Scientist: The target is a polymerase beta nucleotidyltransferase domain-containing protein from Oligella, possibly just one domain of it. Its sequence is: MRPSEALAKHNQDVKNIFSKYPLIKNPKVFGSVSRGEDTEESDIDFLIQAERGVTLFMVSRLKNELSELLGIDVDIVTENQLPPKHKNEIIETAISL

The starting design is a helical minibinder of 81 residues: SELLEKQEKDFLDAAVRILERFPADYLTVFKDIIRLFMEDVKKNPETKKLAEEIKEKFKEKTGDEEGIEKLYKKLEEEAKQ

Co-folded model of the target and the binder:
Amino acid sequence: MRPSEALAKHNQDVKNIFSKYPLIKNPKVFGSVSRGEDTEESDIDFLIQAERGVTLFMVSRLKNELSELLGIDVDIVTENQLPPKHKNEIIETAISL
Amino acid sequence: SELLEKQEKDFLDAAVRILERFPADYLTVFKDIIRLFMEDVKKNPETKKLAEEIKEKFKEKTGDEEGIEKLYKKLEEEAKQ
């Protein structure tokens, strides 16, 4: 199953998982899924805003929960990790959850 | 313990995956990862060892030992404030 299809199928469950992390804001999808270029071999790239107090362990647990739900490898990227030159473009073209 | 060692490995692997996504901006990636890690260290000082392992892994993958070390020291000092 392609990542885009898995996300559509599990949309509410994805939202429920994110709701467990109130300091992790404005989740979006970027990368191959946002461009409509995902294949059955693609990973899923989530983009988040990490408020003060978010830890790397929280992000790791979120990653694992999403990967287990979707059956697909997941990366969680914060907005502050994005290449400065392309950051605004990536954020504005990402698909909001 | 065996479970803790697996979590440490998964954690290091996840950090390297992000680095490999944005290799030209490795200092930007490193900066954010260490800042998030310092939040873990505040809650559990034992995790500082793992933050130092991330530092060493980034030095290895990027070849920028001096730049990574210098930035790590700065971020470590910022976390004490």
């Amino acid at each position: 199953m392609r990542p885009s299809e898995a996300l559509a199928k599990h949309n509410q469950d994805v939202k429920n998982i994110f709701s467990k992390y109130p300091l992790i804001k404005n989740p979006k999808v970027f990368g191959s899924v946002s461009r409509g270029e995902d294949t059955e071999e693609s990973d899923i790239d989530f983009l988040i805003q990490a408020e003060r107090g978010v830890t790397l362990f929280m992000v790791s647990r979120l990653k694992n929960e999403l990967s287990e739900l979707l059956g697909i490898d997941v990366d969680i990227v914060t907005e502050n990790q994005l290449p400065p030159k392309h950051k605004n473009e990536i954020i504005e073209t990402a698909i909001s959850l | 313990s065996e479970l803790l060692e697996k979590q440490e490995k998964d954690f290091l692997d996840a950090a390297v995956r992000i680095l490999e996504r944005f290799p030209a901006d490795y200092l930007t990636v490193f900066k954010d990862i260490i800042r998030l890690f310092m939040e873990d260290v505040k809650k559990n000082p034992e995790t500082k060892k793992l933050a130092e392992e991330i530092k060493e892994k980034f030095k290895e993958k990027t070849g920028d030992e001096e730049g990574i070390e210098k930035l790590y020291k700065k971020l470590e000092e910022e976390a004490k404030q």

What is the site like?

Colleague: The target offers a helical patch around Leu56 and Phe57, a strand running through Ile76 and Val77, and a stretch from Asn80 to Pro84. Its Asp43, Asp45 and Asp75 form an acidic cluster. All the structures and binding outcomes here are computer predictions, not measurements.

Scientist: The first candidate has p.Phe37Val, in the binder's second helix. How does it compare with the start?

Colleague: It is favored by the calculation and becomes the current lead. Both side chains rest against target Leu56, while binder Phe22 loses its contact with target Phe30. A smaller, aliphatic group may fit more comfortably than the ring, though the contacts alone don't explain the gain.

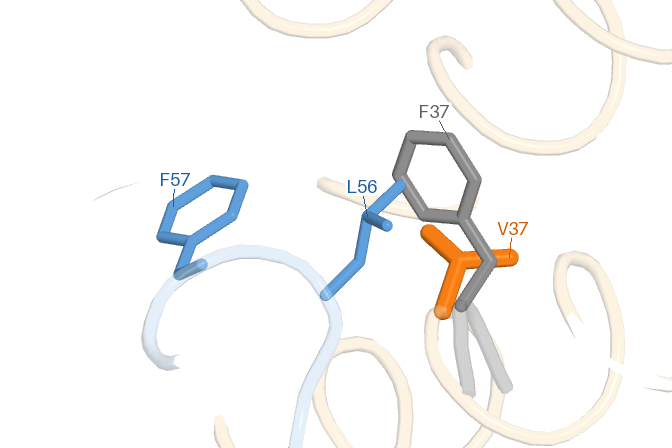
The p.Phe37Val change, with the old side chain in gray, the new one in orange, and target Leu56 and Phe57 in blue. Only one of the repeated predictions is pictured each time, with dashes for its possible hydrogen bonds; the text follows the consensus of the predictions, so the two can differ.

Scientist: What about p.Ala14Tyr, in the first helix?

Colleague: That is predicted to boost binding, and it is carried forward. Alanine only grazes target Lys63. Tyrosine reaches target Leu56, Val59 and Ile76, and hydrogen-bonds to Gln81 and the Ile76 backbone. Covering nonpolar surface while satisfying polar groups probably outweighs the losses elsewhere, which include a hydrogen bond from binder Asp40 to target Thr55.

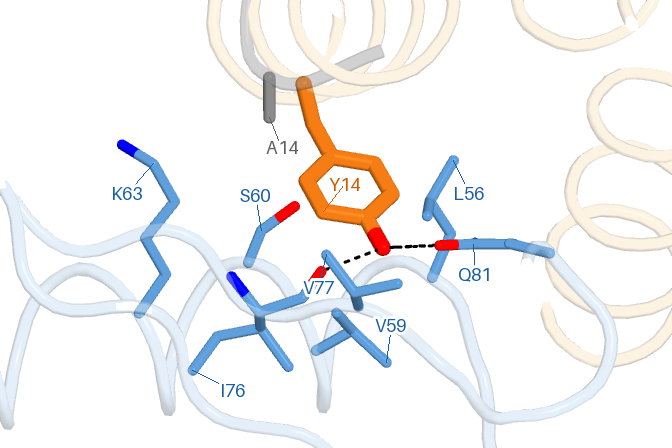
The p.Ala14Tyr change among target Leu56, Val59, Lys63, Ile76 and Gln81.

Scientist: And p.Leu36Met, in the second helix?

Colleague: Predicted binding is about the same, so leucine stays. Methionine keeps the contact with target Leu56 and trades Val54 for Thr78, but the backbone hydrogen bond to Leu56 disappears. The gains and losses may roughly cancel.

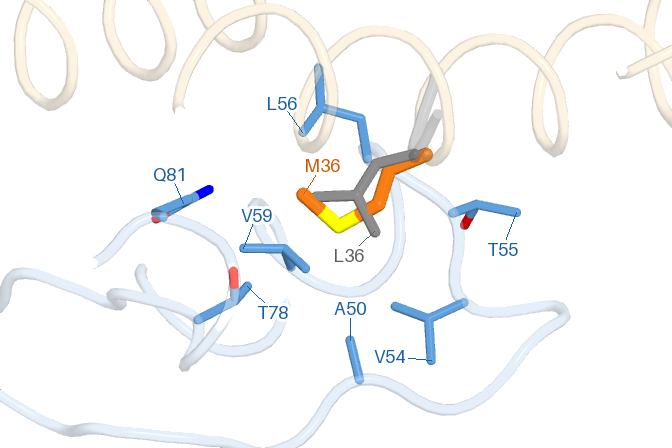
The p.Leu36Met change beside target Val54, Leu56 and Thr78.

Scientist: The next candidate combines p.Ile33Leu in the second helix with p.Ile54Thr in the third. How does it fare?

Colleague: The pair is disfavored by the calculation, and both isoleucines remain. Position 33 just brushes target Leu56 with either side chain, while threonine at 54 loses a similarly faint contact. A different branching pattern or a new polar group could disturb the binder's own packing, but neither change can be blamed separately.

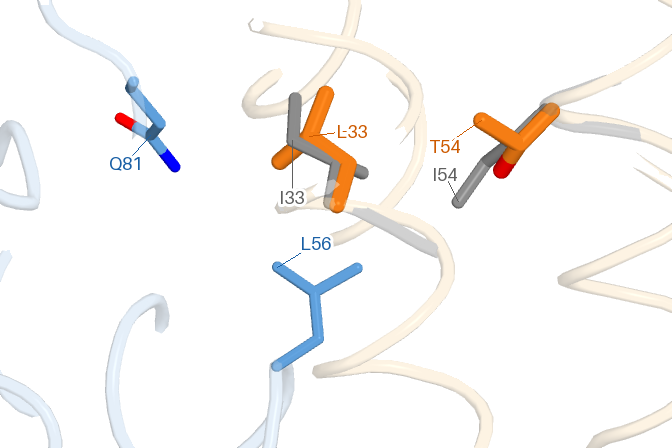
The p.Ile33Leu and p.Ile54Thr changes, with target Leu56 and Gln81.

Scientist: What does p.Phe22Asp do, in the loop after the first helix?

Colleague: It is predicted to diminish binding sharply, and is dropped. The phenyl ring lies against target Val77, Leu82 and Pro83, whereas aspartate touches only Pro83. A short, charged side chain is costly to remove from water and is probably a poor cover for this nonpolar patch.

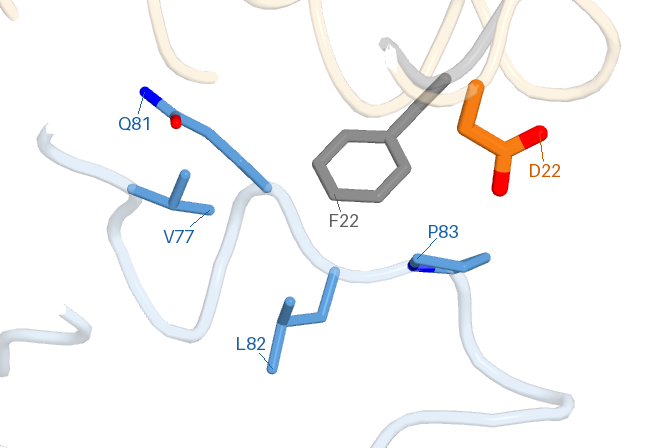
The p.Phe22Asp change near target Val77, Leu82 and Pro83.

Scientist: How about p.Glu39Gly, in the second helix?

Colleague: The calculation disfavors it, so glutamate is kept. Its side chain runs along target Gly53, Val54 and Thr55, while glycine makes no lasting contact. Binder Lys43 also loses touch with target Thr55. The lost surface likely matters, and glycine's flexibility may weaken the helix too.

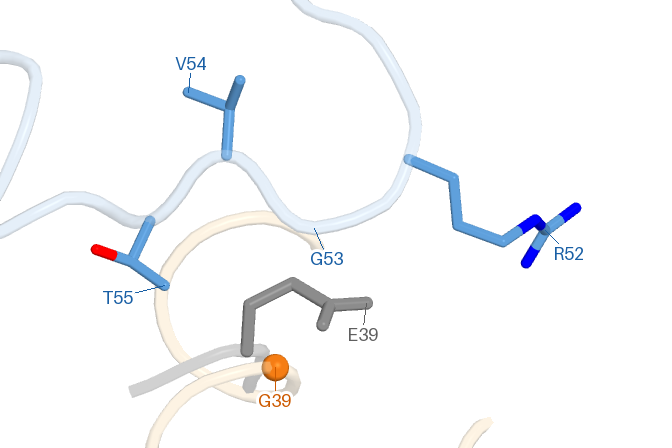
The p.Glu39Gly change alongside target Gly53, Val54 and Thr55.

Scientist: Back in the loop, what happens with p.Asp25Leu?

Colleague: Binding is predicted to diminish, and the current lead stands. Aspartate touches both Pro83 and Pro84 of the target, but leucine meets only Pro83, and binder Phe22 loses target Leu82. Aspartate may support a loop shape that suits these prolines better, despite being less hydrophobic.

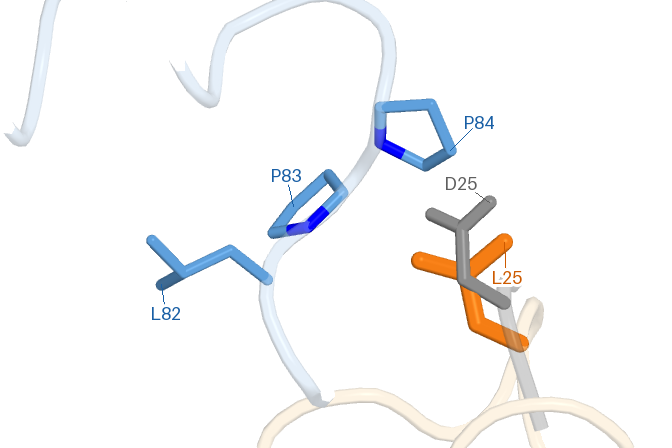
The p.Asp25Leu change next to target Leu82, Pro83 and Pro84.

Scientist: Now take p.Phe11Arg together with p.Arg21Lys, both in the first helix.

Colleague: This candidate is favored by the calculation, and both changes enter the current lead. Arg11 lies against target Leu56 and Phe57 as phenylalanine does, plausibly using its hydrocarbon stem. Lys21 keeps the salt bridges to target Asp45 and Asp75, and leans on Asp75 and Val77 instead of Phe30. Binder Asp10 also gains a hydrogen bond to target Asn64. This comparison alone can't divide the credit.

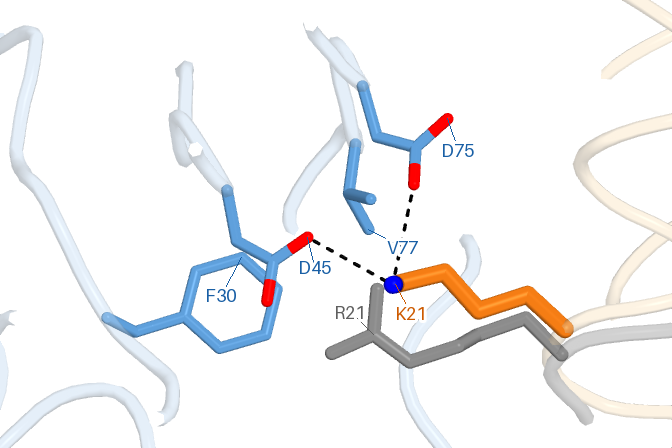
The p.Arg21Lys change with target Phe30, Asp45, Asp75 and Val77.

Scientist: What is the outcome for p.Phe22Met, in the loop?

Colleague: It is strongly disfavored by the calculation, so phenylalanine stays. In the current lead the ring touches target Val77 and Pro83. With methionine the binder is modelled in a different pose, where residue 22 makes a backbone hydrogen bond with target Leu56. Since aspartate also fares badly, the position seems to need the ring's shape as well as its nonpolar character.

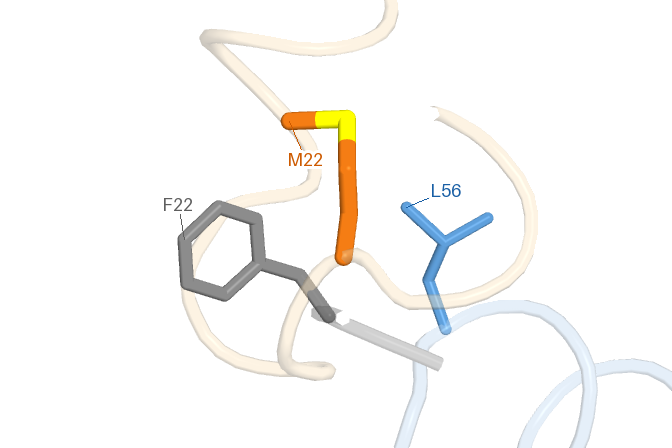
The p.Phe22Met change near target Leu56, with the old binder laid onto the new pose.

Scientist: And p.Ile18Glu, in the first helix?

Colleague: That is predicted to diminish binding greatly, and is set aside. Isoleucine sits against target Gln81, but the glutamate variant can't be placed reliably on the target, so its contacts are unknown. One possible cause is a negative charge forced into the interface near the target's acidic cluster.

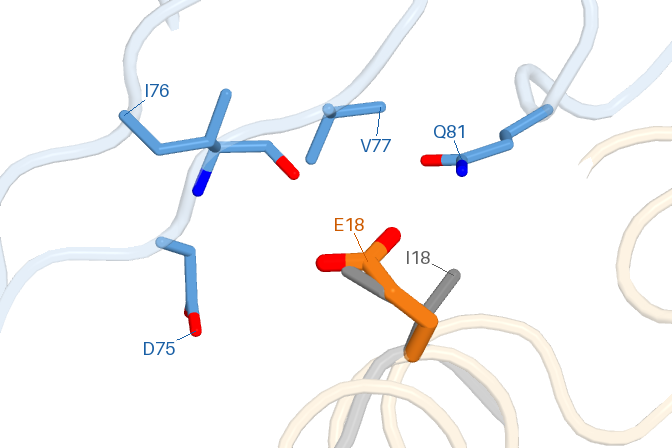
The p.Ile18Glu variant laid onto the earlier design's pose, with target Asp75, Ile76, Val77 and Gln81.

Scientist: How does p.Glu39Leu do, in the second helix?

Colleague: The calculation is indifferent, and the current lead keeps glutamate. Leucine still touches target Gly53 and Thr55, though not Val54. Set beside the glycine result, this suggests that a substantial, helix-friendly side chain matters more here than a negative charge.

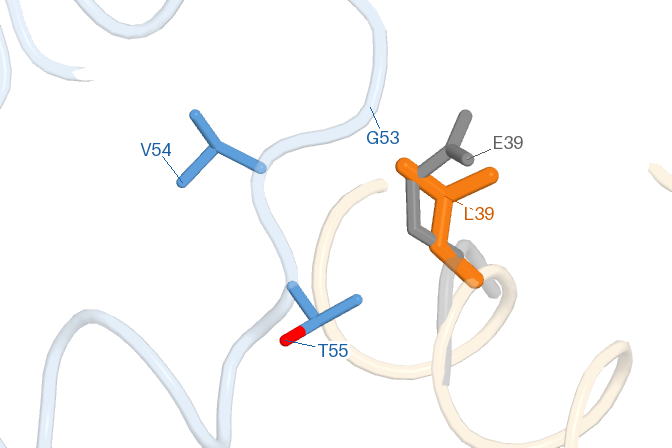
The p.Glu39Leu change beside target Gly53, Val54 and Thr55.

Scientist: What about pairing p.Arg11Trp with p.Tyr14Val in the first helix?

Colleague: Together they are predicted to diminish binding, and neither is kept. Tryptophan retains the contacts with target Leu56 and Phe57. Valine touches target Ser60 and Lys63, giving up tyrosine's hydrogen bonds and its hold on Leu56, Val59 and Ile76. That loss may outweigh a new salt bridge between binder Asp13 and target Lys63, though tryptophan could also contribute.

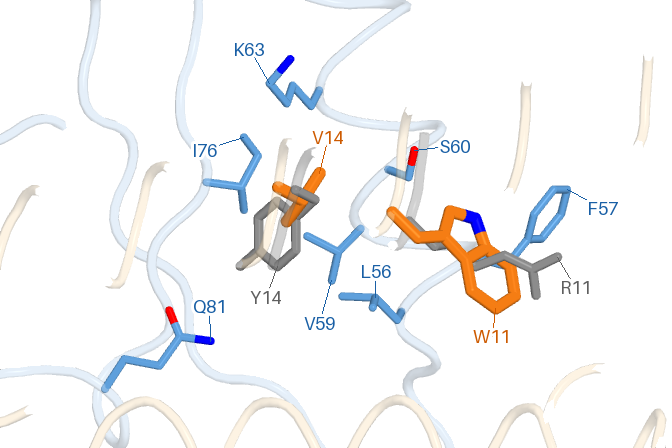
The p.Tyr14Val and p.Arg11Trp changes amid target Leu56, Phe57, Val59, Ser60, Lys63 and Ile76.

Scientist: In the same helix, what follows from p.Asp10Tyr?

Colleague: The calculation disfavors it heavily, so aspartate remains. Asp10 hydrogen-bonds to target Asn64, whereas the tyrosine variant yields no trustworthy arrangement of the complex. Losing that bond or crowding the site with a ring might be responsible, but there are no new contacts to confirm either idea.

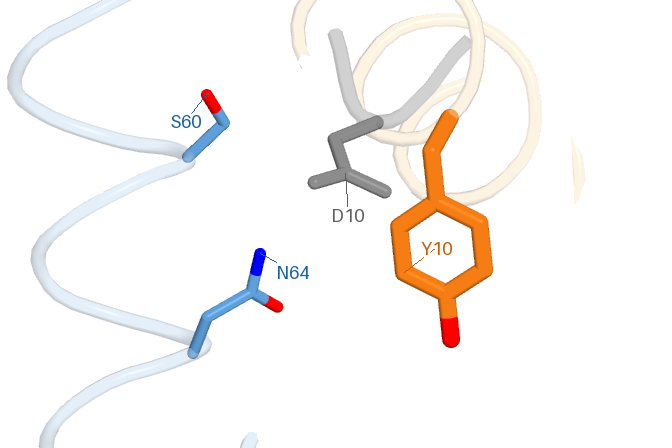
The p.Asp10Tyr variant laid onto the earlier design's pose, with target Ser60 and Asn64.

Scientist: Suppose p.Lys21Arg restores the original residue at that first-helix position?

Colleague: Predicted binding hardly moves, and lysine stays. Arginine forms the same salt bridges to target Asp45 and Asp75, without lysine's close fit against Asp75 and Val77. Either positive side chain seems to serve, which points to p.Phe11Arg as the likelier source of the earlier paired gain.

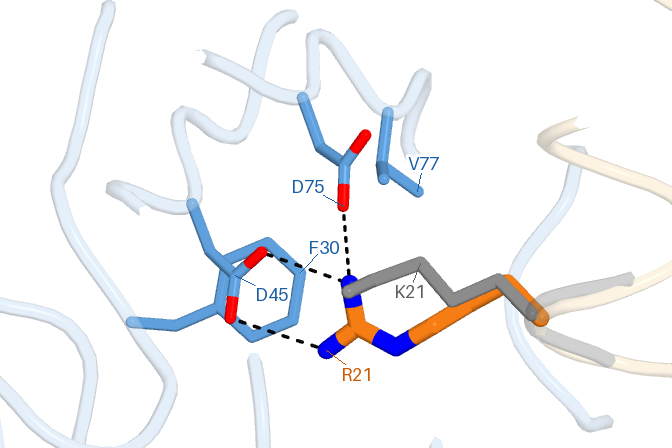
The p.Lys21Arg change with target Phe30, Asp45, Asp75 and Val77.

Scientist: And p.Val37Leu, in the second helix?

Colleague: It comes out level in the calculation, so valine is retained. Both touch target Leu56. With phenylalanine ranking below valine earlier, the position appears to prefer an aliphatic side chain, with some latitude in size.

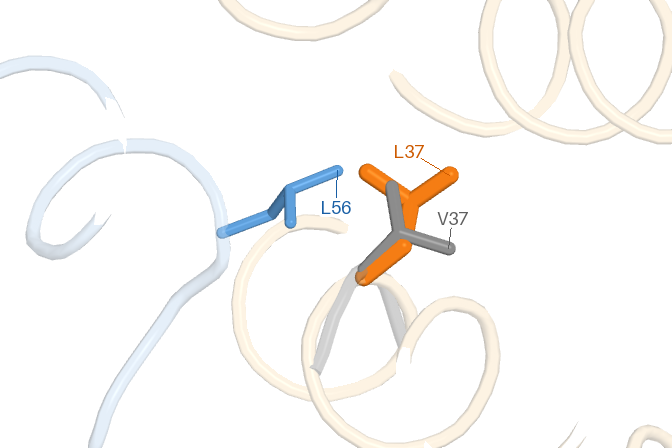
The p.Val37Leu change next to target Leu56.

Scientist: How does the first helix take p.Arg11Met with p.Tyr14Ile?

Colleague: Expected binding is essentially unchanged, and the current lead stands. Methionine keeps target Leu56 and Phe57. Isoleucine lacks tyrosine's hydrogen bonds and its contact with target Ile76, but retains Leu56 and Val59 and adds Ser60 and Lys63. Valine at 14 misses Leu56 and Val59, so covering them may be what counts, although position 11 also differs between these candidates.

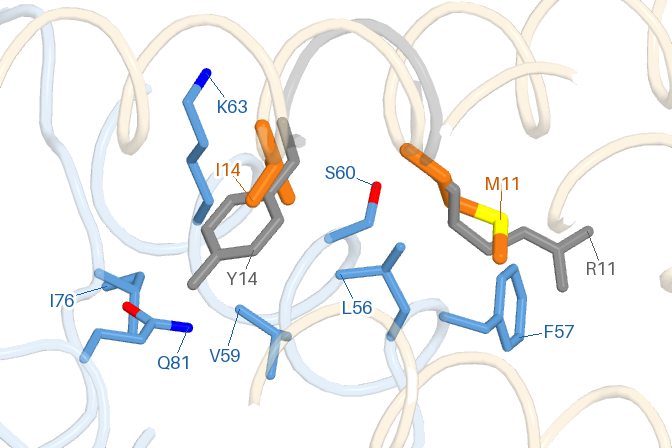
The p.Tyr14Ile and p.Arg11Met changes amid target Leu56, Phe57, Val59, Ser60, Lys63 and Ile76.

Scientist: Which design ranks best overall?

Colleague: The one carrying p.Phe37Val, p.Ala14Tyr, p.Phe11Arg and p.Arg21Lys. It is predicted to bind far better than the start, and its interface is modelled with confidence. Its sequence is: SELLEKQEKDRLDYAVRILEKFPADYLTVFKDIIRLVMEDVKKNPETKKLAEEIKEKFKEKTGDEEGIEKLYKKLEEEAKQ

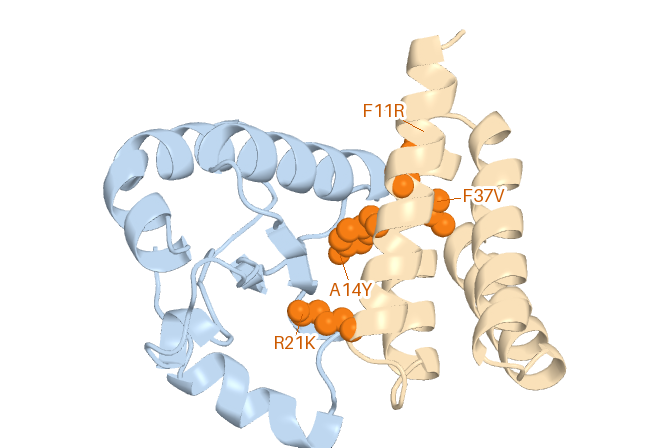
The whole final complex, with the target in pale blue, the binder in pale orange, and the side chains that differ from the start as orange spheres.

Scientist: So what does this target want from a binder?

Colleague: The predictions favor nonpolar cover around target Leu56, with valine or leucine at binder position 37 and leucine or methionine at 36. At 14 they favor a side chain that reaches target Leu56 and Val59. Tyrosine does so while adding hydrogen bonds, and isoleucine paired with Met11 does about as well. At 11, arginine appears preferable to phenylalanine.

Around that center, they favor lysine or arginine at 21, joining binder Arg17 opposite the target's acidic cluster, and Phe22 against target Val77 and Pro83. Binder Asp10, Ile18 and Asp25 each outrank their one alternative, and position 39 accepts glutamate or leucine. Binder Asp32 and Asp40 supply modelled hydrogen bonds, though no candidate tests them.

The predictions argue most strongly against aspartate or methionine at 22, glutamate at 18 and tyrosine at 10. They also disfavor glycine at 39, leucine at 25, and the pairings of Leu33 with Thr54 and Trp11 with Val14.